# Side-chain substitutions in a minibinder against a THAP4-like protein

The target was peroxynitrite isomerase THAP4-like isoform X1 from Deuterostomia, possibly a single domain of it.

Target sequence: MSTSSSSSVPIHDAVKCIEWLLGHWKSETSKGQFPTIETFTYQEEAVFSHVGQPMLNFSFNATHPETSKPLHRETGFLRINPGTNQAAYLAAQNFGLVELEEGTVEGTEINLESTTIGRMSFANDPCVTKIKRKFKLTAPDTLEQTVYMATTKTPELKEHLWVQYKR

Starting binder sequence: MTKKEKIEELNRKDEQELNQAEDDLQLFINFMRGGGNSPLSPIEKKLVEKQTASVKRLAAAIFKRARKRTGGKFKYNFLGKQ

Structure prediction before any mutation:
């Protein structure tokens, strides 16, 4: 039996407002849209789960569409401040970046902006200085994630990744 | 704006475009390599080569116009080479 969001543990009240994220999501369409290079595609699986705490665990695992080779990967927690719509996103990315984002939940849309970015001393250039992120449920089985990024040499936020997932 | 100031403004715009091209290419490579050191498959190498060639053509066009504008004095170390 495939369960995209099932859990025997009751969901914490604080994260009920984002329970629509729970489960296994597989990309149907995706694209990297960097300003000066040709748009590229990738596959991605996104998984959101919980254990009854006021947070969801998440993982995002990108793979090459032809070879299934692992590419960019990200994991962490999405927390809700109990009694509010305030969200915090705590993430580690496999190219050596850790980051905190904060923002709000409004209906089935979550908007986040980085507050703290750390990087390992041997991470490759470019140096990421800001991230913005949106999650939006566009239909009961369709999730959209958009990521914007800025660097020290190109400090203007620009869209970098867009993914539409199905469950 | 003086002629010198116009030239300096255009130089900065060209540098910004070159910065963007370098960053975009490196972010793409990092994404494909899964954090930088993973081997690329033959298909991925070919895609990286195509993106690199496209970016180099853009850079060459920018260098050509900036060198004409500055009498050969425009300098930028693109992709750490030359």
């Amino acid at each position: 039996m495939s369960t995209s969001s099932s859990s025997s543990v009751p969901i914490h009240d604080a994260v009920k407002c984002i329970e629509w994220l729970l489960g296994h999501w597989k990309s149907e369409t995706s694209k990297g849209q960097f300003p000066t290079i040709e748009t590229f595609t990738y596959q991605e699986e996104a998984v959101f789960s919980h254990v009854g705490q006021p947070m969801l665990n998440f993982s995002f695992n990108a793979t090459h569409p032809e070879t299934s080779k692992p590419l960019h990967r990200e994991t962490g927690f999405l927390r809700i401040n109990p009694g509010t719509n305030q969200a915090a996103y705590l993430a580690a990315q496999n190219f050596g970046l850790v980051e905190l984002e904060e923002g709000t939940v409004e209906g089935t849309e979550i908007n986040l902006e980085s507050t703290t970015i750390g990087r390992m001393s041997f991470a490759n250039d470019p140096c990421v200085t800001k991230i913005k992120r949106k999650f939006k449920l566009t239909a009961p089985d369709t999730l959209e994630q958009t990521v914007y990024m800025a660097t020290t040499k190109t400090p203007e936020l620009k869209e970098h990744l867009w993914v539409q997932y199905k469950r | 704006m003086t002629k010198k100031e116009k030239i300096e403004e255009l130089n900065r715009k060209d540098e910004q475009e070159l910065n963007q091209a370098e960053d975009d290419l490196q972010l793409f490579i990092n994404f494909m390599r899964g954090g930088g050191n993973s081997p690329l498959s033959p298909i991925e190498k070919k895609l990286v080569e195509k993106q690199t060639a496209s970016v180099k053509r853009l850079a060459a066009a920018i260098f050509k116009r900036a060198r004409k504008r500055t009498g050969g004095k425009f300098k930028y170390n693109f992709l750490g080479k030359q």

All structures and binding effects described here were predicted, not measured, and may be mistaken.

## 1. Pro39→Gly

Pro39, in a binder loop, made a backbone hydrogen bond to target Lys69. Replacing it with glycine was predicted to be neutral, so the starting design remained the parent, the best design so far. Gly39 held no lasting contact with the target, which suggested that this hydrogen bond contributed little.

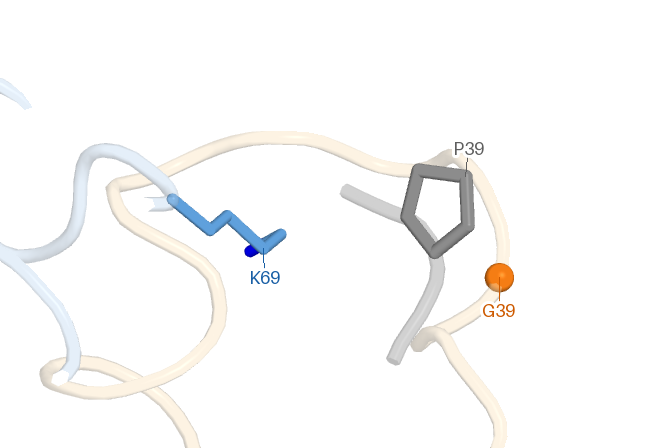
Pro39→Gly beside target Lys69, with the old side chain in gray, the new one in orange and target residues in blue. Each close-up shows one of several predicted models, with close polar atoms joined by dashes; only those that persist from model to model count as bonds in the text.

## 2. Asp24→Gln

Asp24, in the binder's first helix, lay against target Phe34 and hydrogen-bonded to target Thr36, including its backbone. With glutamine there, predicted affinity was essentially unchanged, and the parent was kept. Gln24 preserved these interactions and reached target Pro35, while binder Gln20 and Ala21 each lost a contact. Either polar side chain could apparently satisfy Thr36, without needing a negative charge.

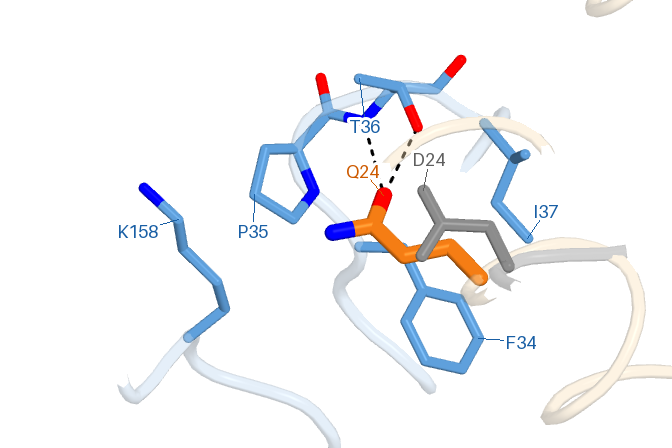
Asp24→Gln with target Phe34, Pro35, Thr36, Ile37 and Lys158.

## 3. Met32→Leu

Met32, in the first helix, only grazed target His64, Lys69 and Leu71. The leucine substitution was predicted to be neutral and was not retained. Leu32 made a backbone hydrogen bond to Lys69, but binder Pro39 lost its own, and binder Phe31 lost contact with target Leu161. The gain and losses may have cancelled.

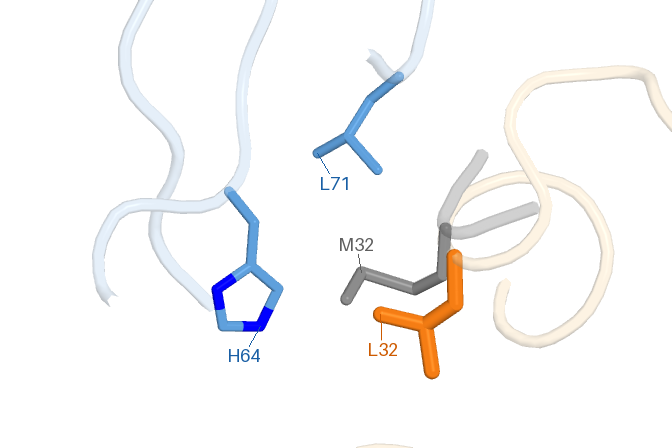
Met32→Leu near target His64 and Leu71.

## 4. Ile43→Val

Ile43, in the binder's second helix, rested against target Glu66. Shortening it to valine left predicted affinity about the same, and the parent stood. Val43 merely brushed target His64 and Glu66, and binder Leu27 lost contact with target His160. A hydrophobic contact with a charged loop residue was probably worth little to begin with.

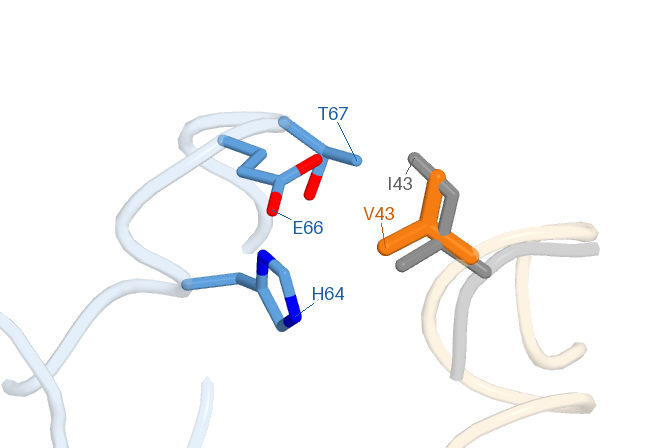
Ile43→Val near target His64, Glu66 and Thr67.

## 5. Leu58→Lys

Leu58, in the second helix, leaned on target Thr36. The lysine variant was expected to be a stronger binder and became the parent. Lys58 hydrogen-bonded to the Thr36 backbone, although binder Phe28 lost contact with target Phe34. Loops often leave backbone carbonyls exposed, and lysine can donate a hydrogen bond to one where leucine cannot, which plausibly explained the gain.

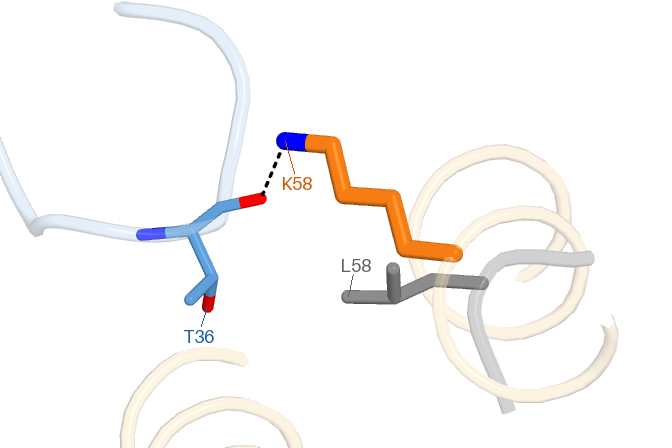
Leu58→Lys beside target Thr36.

## 6. Phe31→Lys

Phe31, in the first helix, sat among target Phe40, Tyr42, Leu71, His72 and Leu161. Lysine in its place was predicted to be deleterious and was rejected. Lys31 touched only target Phe40 and Phe95. The likely cost was twofold: much of the packing disappeared, and a charge entered largely hydrophobic surroundings that could not easily replace its bonds to water.

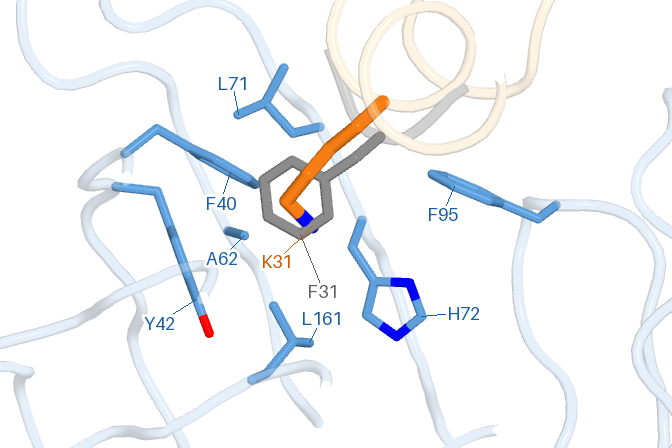
Phe31→Lys among target Phe40, Tyr42, Leu71, His72, Phe95 and Leu161.

## 7. Leu27→Pro

Leu27, a helical turn before Phe31, nestled against target Phe34, Pro126, Met149 and His160. Predicted affinity was far lower with proline, and the parent was kept. The variant could not be placed reliably on the target, so no new contacts could be read. Proline lacks the backbone amide hydrogen that a helix needs, and it probably distorted the main binding helix as well as removing leucine's packing.

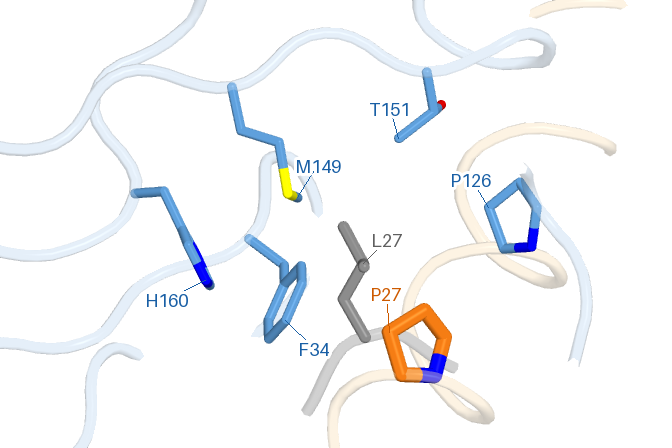
Leu27→Pro with target Phe34, Pro126, Met149, Thr151 and His160.

## 8. Asp23→Trp

Asp23, in the first helix, touched target Pro126 and hydrogen-bonded to target Thr151 and Thr154. Tryptophan was predicted to be neutral and was not carried forward.

Trp23 gave up those bonds and lay against target Asp125, Pro126 and Lys153. Binder Asn19 and Glu22 lost their hold on Lys153, and Leu27 lost target Met149. Meanwhile, binder Gln20 and Ala21 gained backbone hydrogen bonds to target Thr36, and Phe28 regained target Phe34. One set of interactions seemed to have been traded for another of similar value.

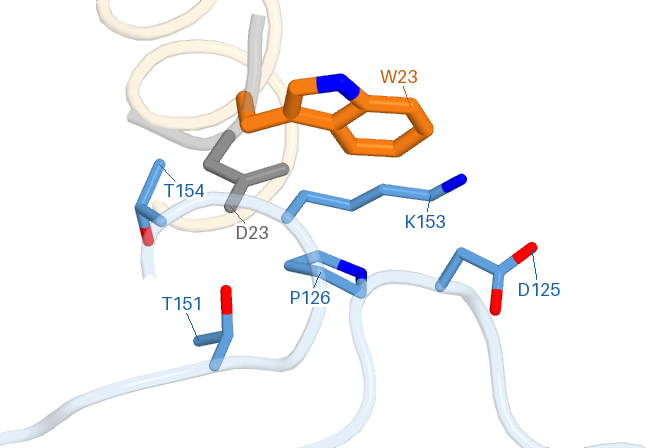
Asp23→Trp with target Asp125, Pro126, Thr151, Lys153 and Thr154.

## 9. Leu47→Gln

Leu47, in the second helix, made only glancing contact with target His64. Substituting glutamine was predicted to be beneficial, and this variant, still carrying Lys58, became the parent.

Gln47 hydrogen-bonded to His64. Binder Glu44 gained a hydrogen bond to target Thr67 and Met32 a backbone bond to target Lys69, while binder Gly34 lost one to target Asn94. The amide probably gave the histidine a polar partner that leucine could not supply, and may have helped settle the binder against this target loop.

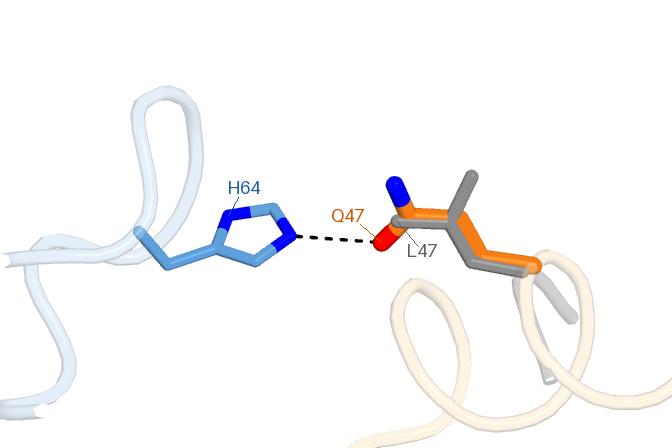
Leu47→Gln beside target His64.

## 10. Leu27→Phe

Binder Leu27 still contacted target Phe34, Pro126, Met149 and His160. Enlarging it to phenylalanine made no appreciable difference to predicted affinity, so leucine stayed. Phe27 kept all four partners and added target Val128 and Thr151. The site evidently had room for a larger helix-compatible hydrophobic residue, but touching more of the target did not translate into a predicted gain.

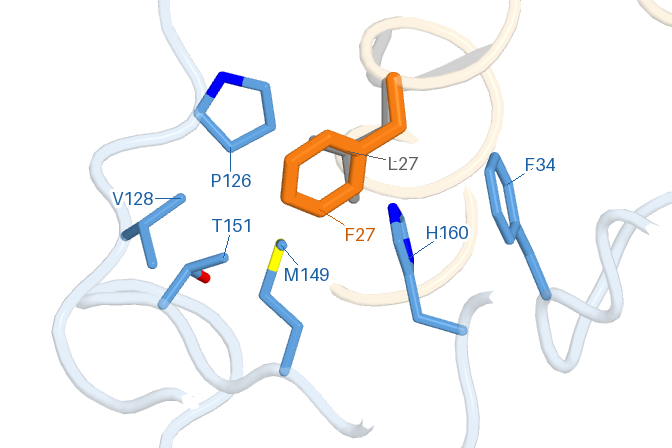
Leu27→Phe among target Phe34, Pro126, Val128, Met149, Thr151 and His160.

## 11. Phe31→Met

This step exchanged binder Phe31, with its partners Phe40, Tyr42, Leu71, His72 and Leu161 on the target, for methionine. The substitution was predicted to be neutral and was not adopted. Met31 retained the first three contacts, and binder Asp24 gained a hydrogen bond to target His160. Set beside the lysine result, this suggested that hydrophobic character mattered more here than an aromatic ring.

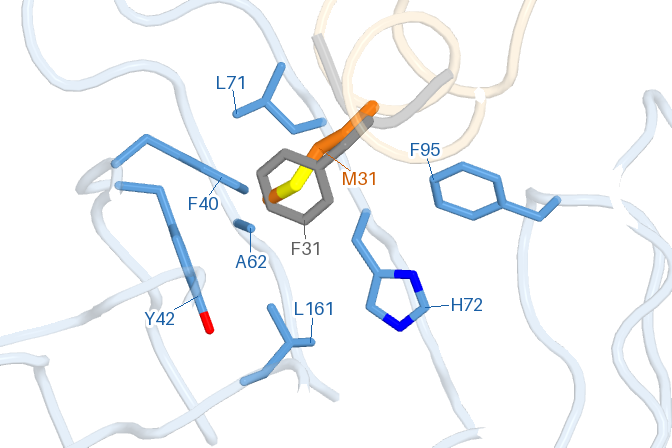
Phe31→Met among target Phe40, Tyr42, Leu71, His72 and Leu161.

## 12. Asp23→Ser

Binder Asp23, which touched target Pro126 and bonded to target Thr151 and Thr154, was shortened to serine. Predicted affinity held level, and the parent was unchanged.

Ser23 kept the Pro126 contact and the Thr151 bond. Binder Gln26 and Gly35 picked up target Asp125 and Asn124, respectively, while the Met32 bond to target Lys69 and a salt bridge from binder Lys50 to target Glu38 disappeared. With both serine and tryptophan tolerated, aspartate's paired hydrogen bonds appeared replaceable.

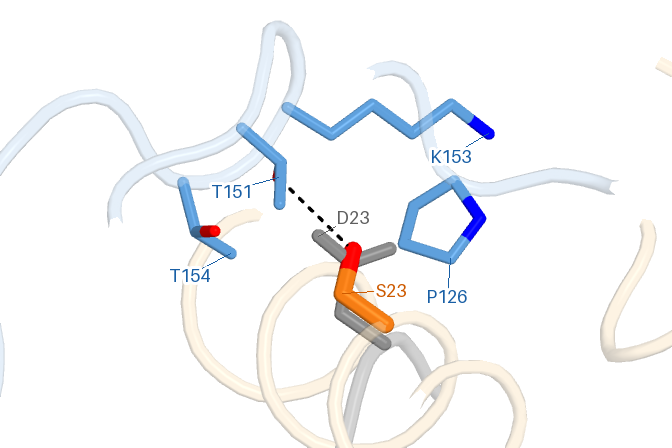
Asp23→Ser with target Pro126, Thr151, Lys153 and Thr154.

## 13. Gly34→Arg

Gly34, in the binder loop after the first helix, skimmed target Pro70, Leu71 and Asn94. The arginine variant was expected to bind about as well as the parent and was set aside. Arg34 lay against target Leu71, His72, Asn94 and Phe95 and hydrogen-bonded to His72, and binder Asn30 also reached Phe95. The contacts did not explain the flat result, though immobilizing a long, flexible side chain can be costly.

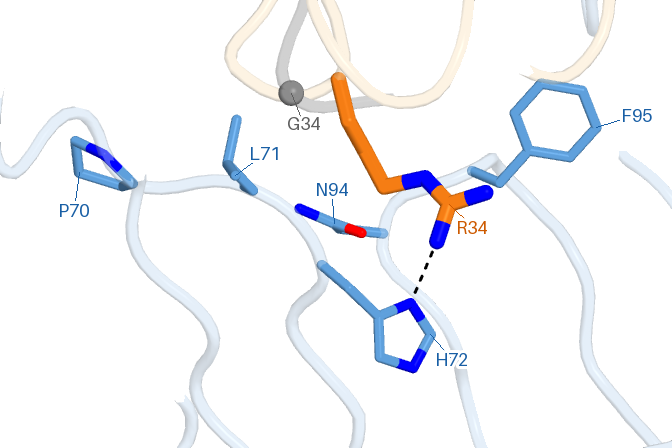
Gly34→Arg with target Pro70, Leu71, His72, Asn94 and Phe95.

## 14. Gln26→Trp

Gln26, in the first helix, rested on target Pro126. Tryptophan here was predicted to be neutral, leaving the parent in place. Trp26 touched the same proline and found no further partner. Aromatic rings often stack well on proline, but much of this one may have faced solvent.

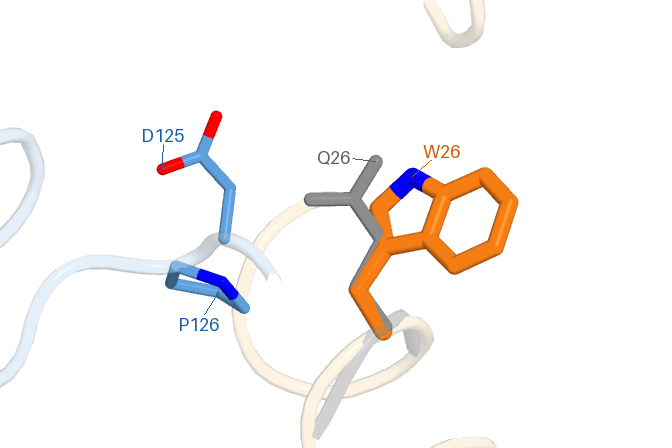
Gln26→Trp near target Asp125 and Pro126.

## 15. Gln47→Tyr

Binder Gln47 supplied the hydrogen bond to target His64. With tyrosine instead, the design was expected to be a weaker binder, so glutamine was retained.

Tyr47 only brushed target Phe40 and Thr41. The bonds from binder Glu44 to target Thr67 and from Met32 to target Lys69 vanished, binder Gly34 regained its bond to target Asn94, and Gln26 shifted from target Pro126 to Asp125. This largely reversed the changes of step 9, supporting the inference that the His64 bond mattered. Tyrosine can form hydrogen bonds, but its rigid ring probably misplaced the hydroxyl.

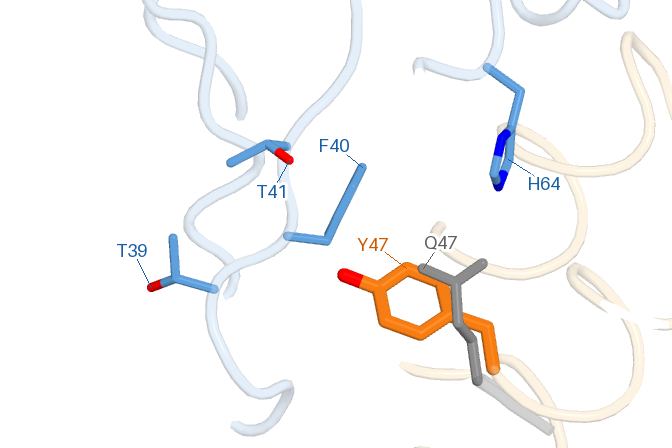
Gln47→Tyr with target Thr39, Phe40, Thr41 and His64.

## 16. Gly36→Ala

Gly36, in the binder loop, had only fleeting contact with target Asn124. Alanine was predicted to be neutral and was not kept. Ala36 had no persistent partner, although binder Gly34 and Ser38 gained hydrogen bonds to target Asn94 and Lys69, respectively. The loop seemed able to rearrange with little consequence.

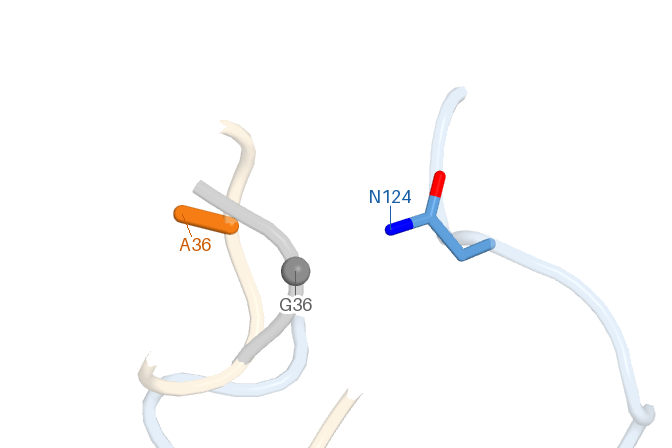
Gly36→Ala near target Asn124.

## 17. Ala21→Leu

Ala21, in the first helix, touched target Thr36. Predicted affinity was much the same with leucine, and the parent stood. Leu21 met the same threonine, while binder Gln20 gained a backbone hydrogen bond to it and Asp24 reached target Ile37. The added bulk apparently found no pocket to fill.

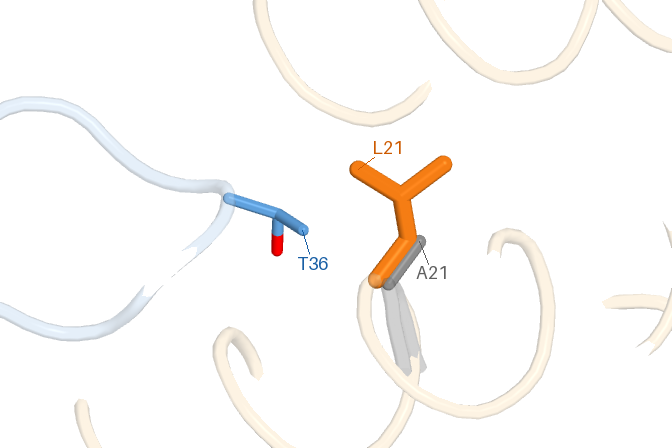
Ala21→Leu beside target Thr36.

## 18. Arg33→Ala

Arg33, at the end of the binder's first helix, scarcely reached target Lys69. Trimming it to alanine was predicted to be neutral and was not carried forward. Ala33 was equally peripheral, suggesting that the arginine neither helped much nor appreciably repelled the lysine.

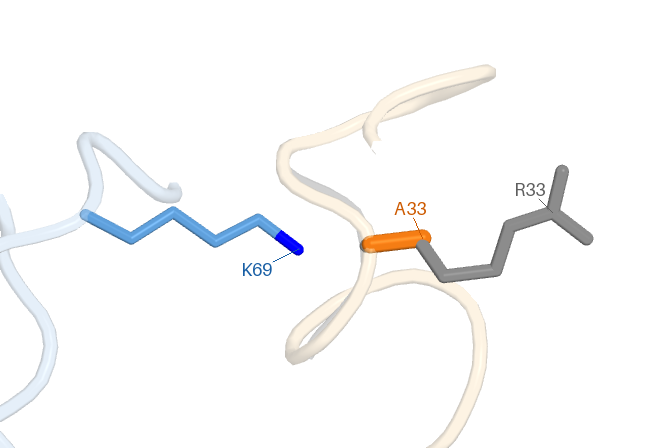
Arg33→Ala near target Lys69.

## What the target wants from a binder

The best design was the parent from step 9, carrying Leu47→Gln/Leu58→Lys. Its interface was modelled with confidence, and its predicted affinity was far higher than that of the starting design.

Final binder sequence: MTKKEKIEELNRKDEQELNQAEDDLQLFINFMRGGGNSPLSPIEKKQVEKQTASVKRKAAAIFKRARKRTGGKFKYNFLGKQ

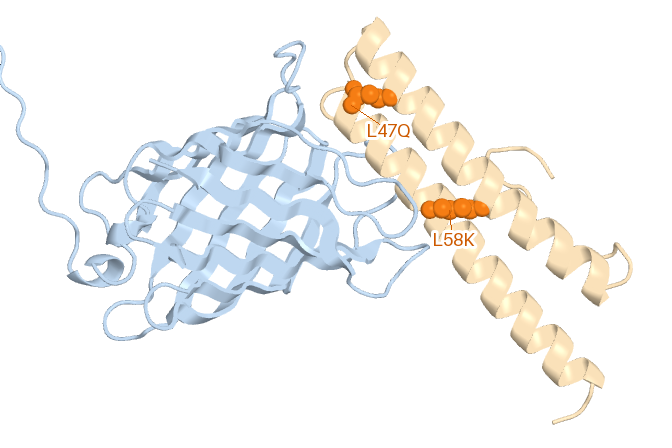
The final complex, with the target in pale blue, the binder in pale orange and the side chains that differ from the start as orange spheres.

The predictions favored an intact first helix with hydrophobic anchors. Binder position 27 accepted leucine or phenylalanine against target Phe34, Pro126, Met149 and His160. Position 31 accepted phenylalanine or methionine against target Phe40, Tyr42 and Leu71. Binder Phe28 added packing on target Ile37 and Phe40 but was never varied.

Around this core, the predictions favored well-placed polar side chains. Both gains came from replacing a second-helix leucine with a hydrogen-bonding residue: glutamine at 47 for target His64, and lysine at 58 for the backbone of target Thr36. Aspartate or glutamine at binder position 24 also satisfied Thr36. The binder's Glu22, Glu44 and Lys50 formed salt bridges with target Lys153, Lys69 and Glu38, respectively, though their value went untested.

The substitutions to avoid, according to the predictions, were proline at 27, lysine at 31 and tyrosine at 47. Extra bulk at binder positions 21, 23, 26, 27 and 34 was tolerated but brought no predicted advantage, even where it added contacts.